Side chains at the interface between a nanobody and a Turicimonas esterase

The nanobody covered a patch of the Turicimonas esterase made of strands and neighbouring loops and helices, where valines and aromatic rings lay among charged side chains. All structures and outcomes here were predicted by computer, and none was measured in an experiment.

Target sequence: MFSDRGLLMNSTTIYIHGFLSSPYSNKGKILEQRHLQRGIPFIAPEIFVGPKKAAEIIIAAVDQVQTDDFCFIGSSLGGFYATWAAEKFSRKAVLLNPAVRPWLFMEDKVGVHYVEQTGDKIVVYPEYEEELKALAVNSLKAPSNYLTILGDKDEVLNWHDGEEFYHGTNVKIVHGADHRLSGFDSLADDVMNFLHGRISR

Starting nanobody sequence: EVQLVESGGGVVQPGGSLRLSCAASGFTISSYVMYWYRQAAGIERELIASIIRDKYIDYVDSVKGRFTISRDNSENTMYLQMNSLRAEDTGLYYCATDDDGGPRVKDVWGQGTLVTVSS

Co-folded model of the target and the binder:
């Protein structure tokens, strides 16, 4: 065996949670544990801010990476941000029920909200519509860099919008899956294999 | 220096009315979310009303239909009109603001104005 298993280089994974979620969600905790088990660095910033500041947080997370190799996982609104980041940095991403055109819902979201896991207050301003549009990606330069996971019972987003926009990527439609992707443990293996491969023994 | 100063509190009988004022200096209130909170003795502060861009107004259920938040941007002042006051409305009333720097950026608070509703 020629490889030194203890020194194999791994991409740092940057996890980008969705609106009113956090790194401490069920998916966030499962992903954190899977990365820990494999000794893969995992950064999950708290994004409790508007889109312009969210982009700044993601760039800062990239700057924390000790190597040139990193990738993204994004859920819902975090999927929109992960698409932007993956295009900006030419890196791989996994998208979990990604939002495609989140600015279309912005008027209904203006107001005061609270993060599910922490109770932190988030204010949505009407100017966030234009900030989201400024981050919009029109097309994907390298579709093979993406794994797009869509639940066909997503009660929050129309999964067909994701299917249309991410057509040509590695698309996995999970029959019976909701917006949260209940039962995510089995999907987490697919995520890890796509981003980090299987560990050679 | 950013400051908020509440006024207009006082003693009133049940069913009465008061108008609270929140005078702001050091920033433009139309640019930020503005809040009214209240704090009864021995209880955490409660968010009771918010206003964003003069258009997006929310109230906690217990004050809906009785309280009206507004602001006068030319005077840089926010108001809370309180009608049909109840004993449960007794407390210290604060105005507050924050920016979009995140929930852990320091909020700006006034010192509060006392409202007492008693027979």
């Amino acid at each position: 065996m020629f490889s030194d298993r203890g020194l194999l280089m791994n991409s740092t994974t940057i996890y980008i949670h969705g609106f009113l979620s956090s790194p401490y969600s069920n998916k966030g905790k499962i992903l954190e544990q899977r990365h820990l088990q494999r000794g893969i660095p995992f950064i999950a910033p708290e994004i409790f801010v508007g889109p312009k500041k969210a982009a700044e947080i993601i760039i800062a997370a990239v700057d924390q990476v000790q190597t040139d190799d990193f990738c993204f996982i994004g859920s819902s609104l975090g999927g929109f941000y992960a698409t932007w980041a993956a295009e900006k940095f030419s890196r791989k991403a996994v998208l979990l029920n990604p939002a495609v055109r989140p600015w279309l819902f912005m008027e209904d979201k203006v107001g005061v909200h609270y993060v599910e896991q922490t109770g932190d207050k988030i204010v949505v301003y009407p100017e966030y519509e234009e900030e989201l549009k400024a981050l919009a990606v029109n097309s994907l330069k390298a579709p093979s860099n993406y794994l797009t996971i869509l639940g066909d019972k997503d009660e929050v987003l129309n999964w067909h919008d994701g299917e249309e926009f991410y057509h040509g990527t590695n698309v996995k439609i999970v029959h019976g899956a909701d917006h949260r992707l209940s039962g995510f443990d089995s999907l987490a293996d697919d995520v890890m294999n796509f981003l980090h491969g299987r560990i050679s023994r | 220096e950013v400051q908020l100063v509440e006024s207009g509190g006082g003693v009133v009988q049940p069913g009465g009315s008061l108008r609270l004022s929140c005078a702001a200096s050091g920033f433009t209130i139309s640019s930020y979310v503005m809040y009214w909170y209240r704090q009864a003795a021995g209880i955490e502060r409660e968010l009771i009303a918010s206003i964003i861009r003069d258009k997006y107004i929310d109230y906690v259920d217990s004050v809906k239909g009785r309280f009206t938040i507004s602001r006068d941007n030319s005077e840089n002042t926010m108001y809370l009109q309180m009608n049909s006051l109840r004993a449960e409305d007794t407390g210290l009333y604060y105005c507050a603001t924050d920016d979009d720097g995140g929930p852990r950026v320091k909020d700006v608070w006034g010192q509060g104005t006392l409202v007492t509703v008693s027979s």

Numbering runs sequentially along each chain, without an antibody scheme. At the start, the binder's CDR1 lay against target Val112, Lys121, Val123 and Tyr125, CDR2 reached the area around target Pro126, and CDR3 met target Glu46, Asp120 and Lys121. Each round mutated the baseline, the best design so far, and was compared with it.

1. With leucine in place of Val105 in CDR3, computed binding went up, and this design became the baseline. Valine had made no lasting contact, whereas leucine rested against target Lys121 and Val123. Its longer reach probably buried more nonpolar surface, although binder Tyr37 lost its hydrogen bond to target Lys121.

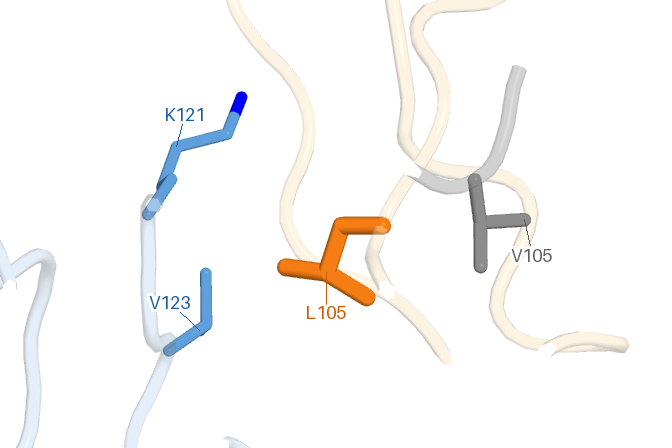
Leucine (orange) in place of Val105 (gray), with target Lys121 and Val123 (blue). In every panel, a dashed line is a polar contact in that particular model; some don't hold up in repeat predictions, and the text doesn't count them.

2. Tyrosine in place of Asp100 in CDR3 lowered computed binding. In the baseline, aspartate formed a salt bridge with target Lys53. The ring instead met target Tyr125, Tyr128 and Glu131, but binder Leu105 lost its packing, so the new contacts apparently did not repay the losses.

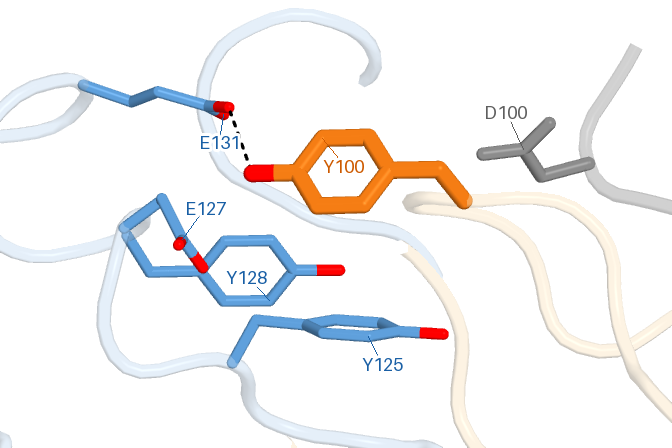
Tyrosine in place of Asp100, with target Tyr125, Tyr128 and Glu131.

3. Arginine in place of Tyr32 in CDR1 left computed binding about level and was not kept. Either side chain only grazed target Tyr125, suggesting a tolerant position at the rim.

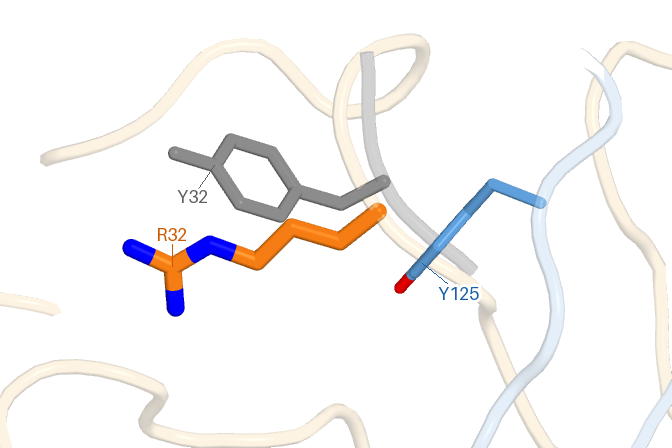
Arginine in place of Tyr32, with target Tyr125.

4. Aspartate in place of Arg53 in CDR2, with valine in place of Asp100, sent computed binding far down. Arginine had lain along target Tyr125 and Pro126 and paired with Glu127; aspartate merely brushed the proline and may have repelled the glutamate. Valine kept a backbone hydrogen bond to target Lys53 but lost the salt bridge, so either mutation could have contributed.

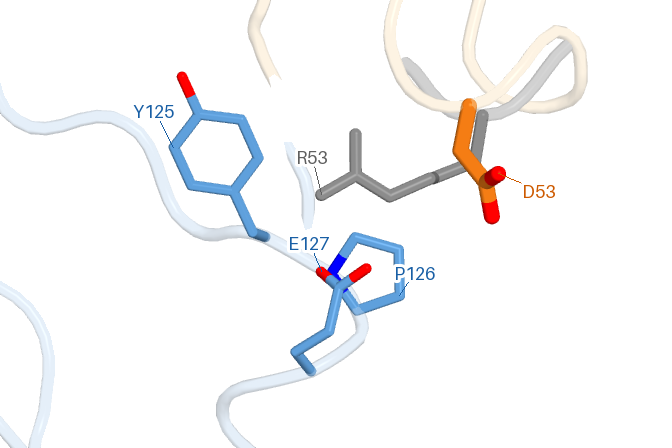
Aspartate in place of Arg53, with target Tyr125, Pro126 and Glu127.

5. A design with leucine in place of Arg53 and tyrosine in place of Asp98 in CDR3 was expected to be a much weaker binder. The mutations removed the charges that had paired with target Glu127 and Lys121, respectively. The complex could not be modelled reliably, leaving the new contacts unknown.

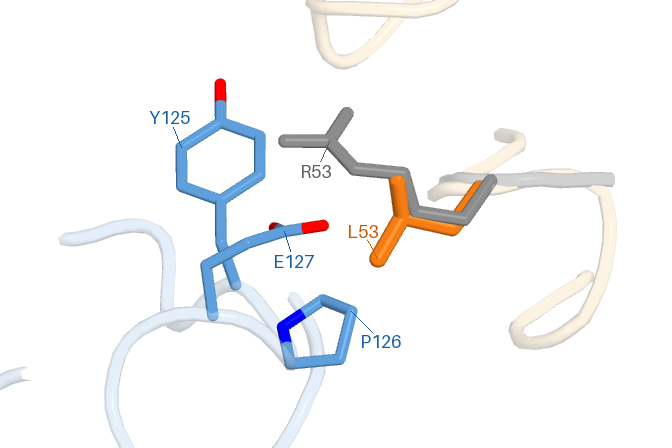
Leucine in place of Arg53, overlaid on the baseline pose, with target Tyr125, Pro126 and Glu127.

6. Isoleucine in place of Val33 in CDR1 and tryptophan in place of Arg104 in CDR3 cut computed binding sharply. Isoleucine preserved valine's contacts with target Val123 and Tyr125. Tryptophan found no stable partner, whereas arginine had formed salt bridges with target Glu46 and Asp120. That loss seemed the likelier cause, though this round did not isolate it.

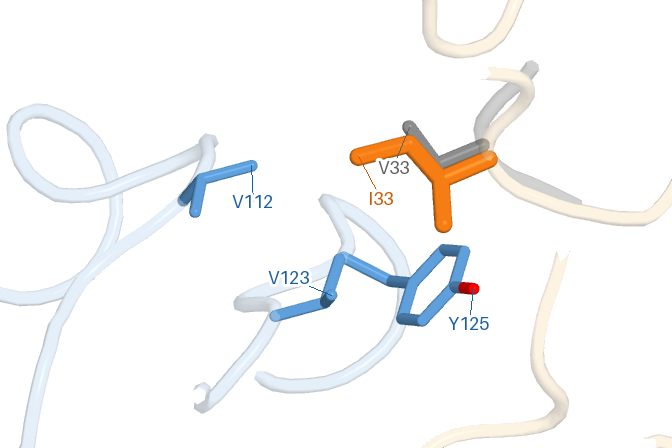
Isoleucine in place of Val33, with target Val112, Val123 and Tyr125.

7. With glutamate in place of Gly102 and histidine in place of Arg104, both in CDR3, computed binding went down. Glycine had made no steady contact, and glutamate only skimmed target Lys53. Histidine, shorter than arginine and mostly neutral, lost the salt bridges to target Glu46 and Asp120. Each mutation's share remained unclear.

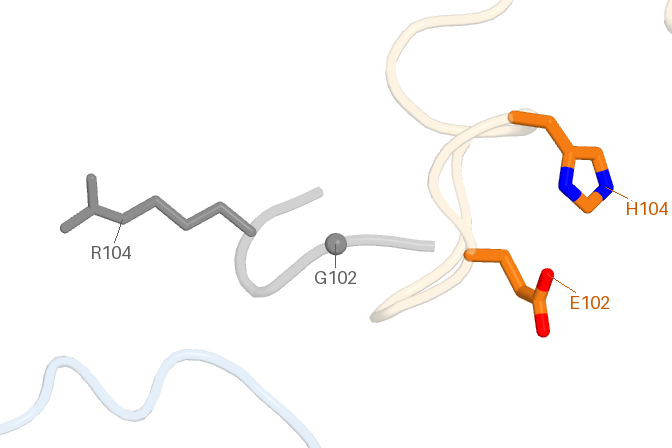
Glutamate in place of Gly102 and histidine in place of Arg104.

8. Methionine in place of Arg104 brought computed binding down steeply. Although long and flexible, it reproduced neither the salt bridges to target Glu46 and Asp120 nor the packing against Phe48. This lone mutation suggested that the acidic patch needed arginine's positive charge as well as its reach.

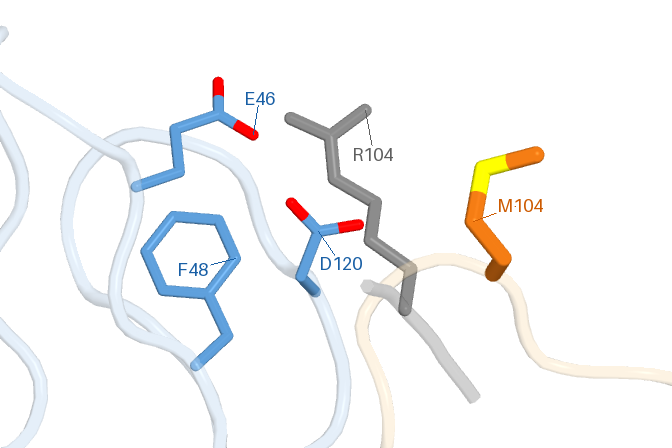
Methionine in place of Arg104, with target Glu46, Phe48 and Asp120.

9. Phenylalanine in place of Ile52 in CDR2 was expected to make a far weaker binder. Isoleucine had nestled against target Val110, Gly111 and Tyr125. No trustworthy arrangement emerged for the variant, so crowding by the larger, rigid ring was only a plausible explanation.

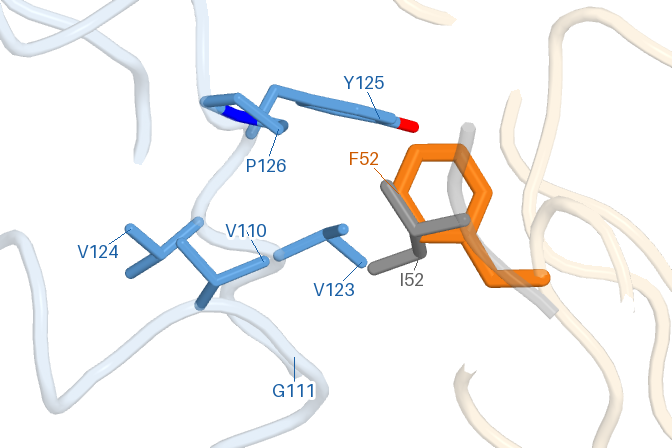
Phenylalanine in place of Ile52, with target Val110, Gly111 and Tyr125.

10. Valine in place of Ser31 in CDR1, alongside tyrosine in place of Asp100, produced a large fall in computed binding. Position 31 scarcely reached target Tyr125 either way. Tyrosine traded aspartate's bonds with target Lys53 for contacts with Tyr125, Tyr128 and Glu131, while binder Arg104 lost its salt bridge to target Glu46, hinting that CDR3 had shifted.

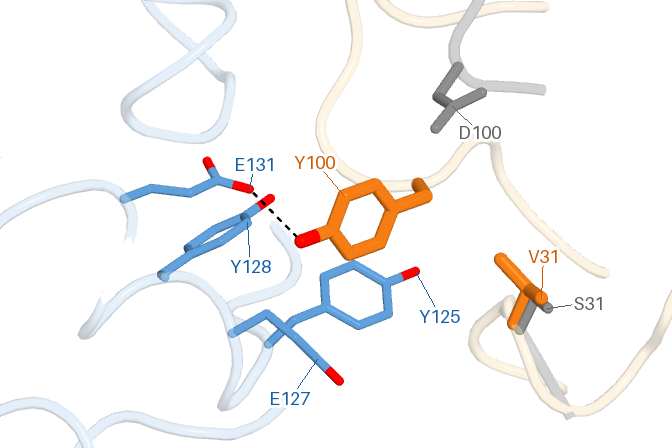
Tyrosine in place of Asp100 and valine in place of Ser31, with target Tyr125, Tyr128 and Glu131.

11. Phenylalanine in place of Leu105 reduced computed binding. Leucine's packing against target Lys121 and Val123 disappeared, and the ring made no lasting contact of its own. Shape therefore seemed to matter here as well as hydrophobicity.

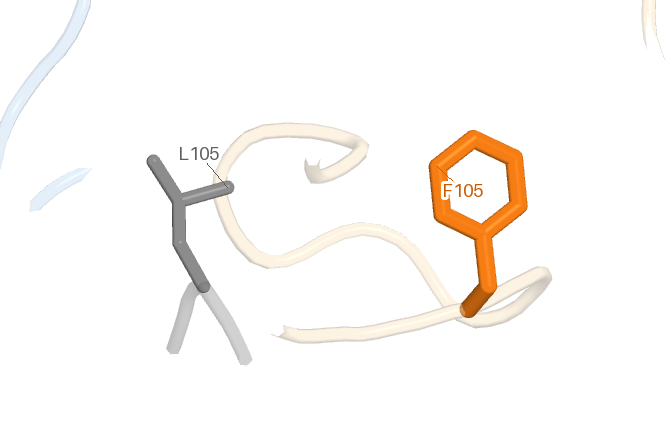
Phenylalanine in place of Leu105.

12. With alanine in place of Gly102, the design was expected to be a weaker binder. Alanine added only a glancing touch on target Lys53, and binder Leu105 slipped off target Lys121. Glycine, despite lacking a steady partner, may have allowed a loop shape that alanine disfavored.

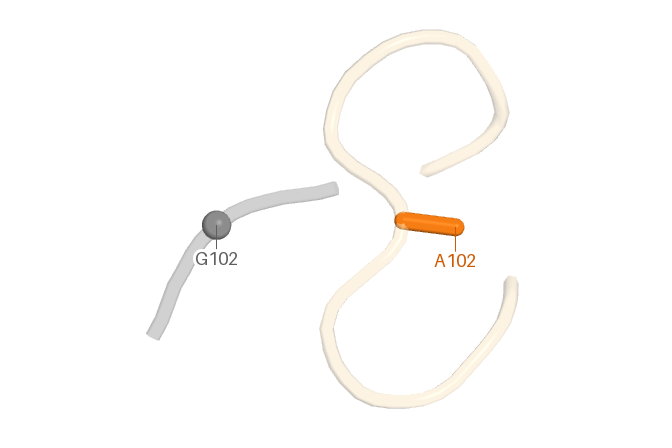
Alanine in place of Gly102.

13. Isoleucine in place of Leu105 made little difference to computed binding, so leucine stayed. Isoleucine still leaned on target Lys121, though no longer on Val123. An aliphatic side chain of this size appeared sufficient.

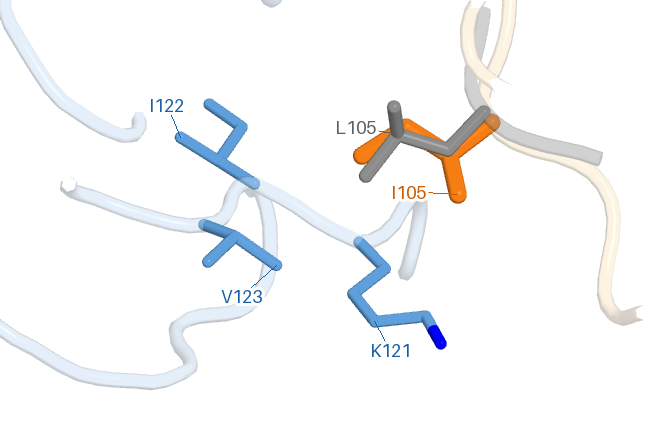
Isoleucine in place of Leu105, with target Lys121, Ile122 and Val123.

14. With tyrosine in place of Arg53 and tryptophan in place of Arg104, computed binding dropped heavily. Neutral rings could not replace the arginines' salt bridges to target Glu127, Glu46 and Asp120. That was a likely reason, but the variant's placement was too uncertain to read contacts from.

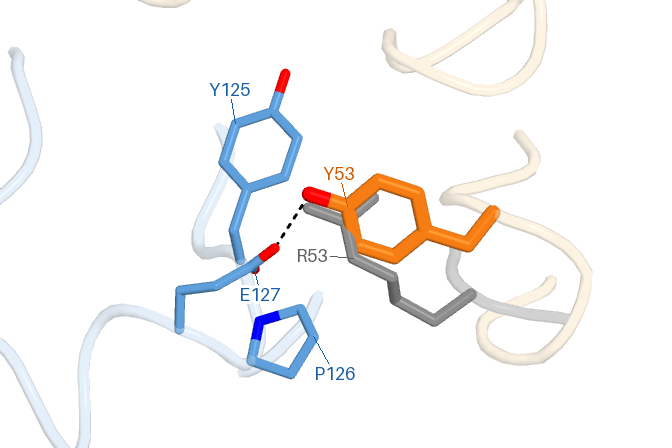
Tyrosine in place of Arg53, with target Tyr125, Pro126 and Glu127.

15. Tryptophan in place of Tyr56 in CDR2 and glutamine in place of Leu105 lowered computed binding. Tryptophan stayed against target Val110 and Pro126 but lost tyrosine's hydrogen bond to target Glu107. Glutamine left target Lys121 and hydrogen-bonded to Tyr128 and the Val123 backbone. Such bonds may barely repay the cost of shedding water, though neither mutation was tested alone.

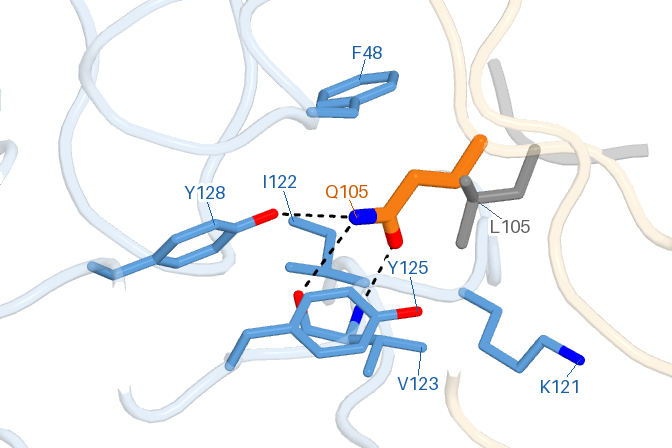
Glutamine in place of Leu105, with target Lys121, Val123 and Tyr128.

16. Arginine in place of Leu105 was expected to give a weaker binder. It lost leucine's packing against target Lys121 and Val123 and settled on nothing else. A positive charge probably fitted poorly beside a lysine and a nonpolar valine.

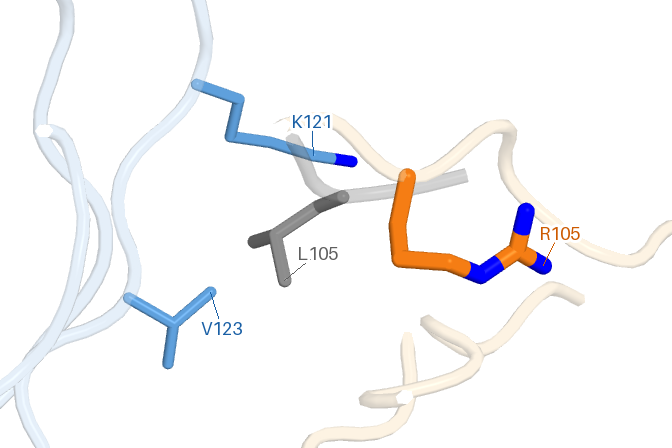
Arginine in place of Leu105, with target Lys121 and Val123.

17. Lysine in place of Tyr32, with arginine in place of Gly101 in CDR3, raised computed binding, and both were kept. Position 32 still only grazed target Tyr125, and position 101 had no stable contact before or after. The contacts did not explain the gain, and neither mutation could be credited alone.

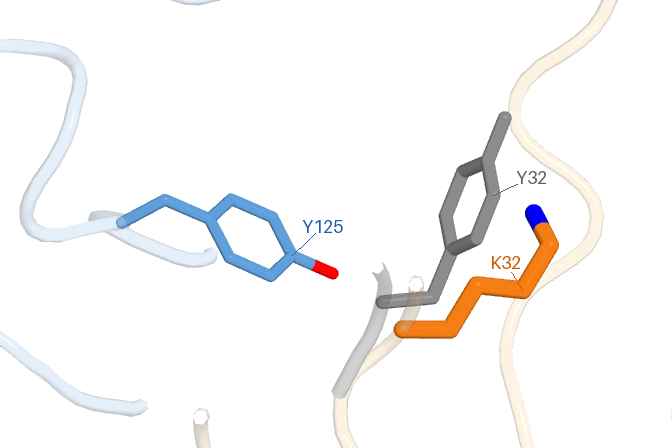
Lysine in place of Tyr32, with target Tyr125.

The best design overall came from round 17 and carried Lys32, Arg101 and Leu105. It was expected to be a much stronger binder than the start, and its interface was predicted with moderate confidence.

Final sequence: EVQLVESGGGVVQPGGSLRLSCAASGFTISSKVMYWYRQAAGIERELIASIIRDKYIDYVDSVKGRFTISRDNSENTMYLQMNSLRAEDTGLYYCATDDDRGPRLKDVWGQGTLVTVSS

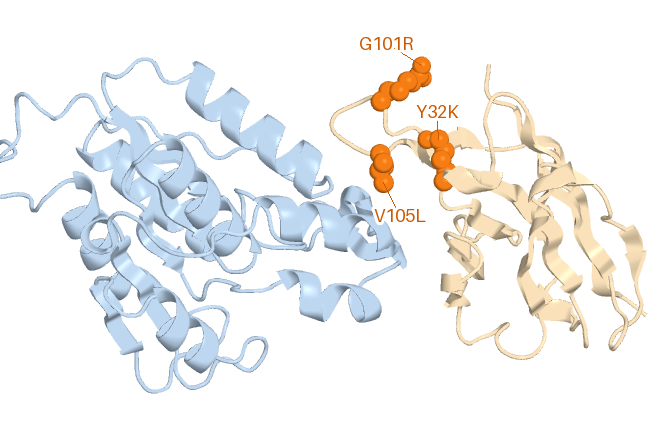
The final complex, with the target pale blue, the binder pale orange and the side chains that differ from the start as orange spheres.

Against this target, the predictions favored nonpolar packing flanked by matched charges. Binder Val33, Tyr35, Ile52 and Tyr56 covered the target surface around Val110, Val112, Val123, Tyr125 and Pro126. Binder Arg104 paired with target Glu46 and Asp120, binder Arg53 with target Glu127, and binder Asp98 and Asp107 with target Lys121. The case for arginine was clearest at 104, since Arg53 was only ever mutated alongside another residue.

The predictions also favored leucine or isoleucine at binder position 105 and glycine at 102, and they preferred Lys32 with Arg101 for reasons the contacts left open. They argued against removing the paired charges, putting phenylalanine at 52 or tyrosine at 100, and placing an aromatic or positively charged side chain at 105.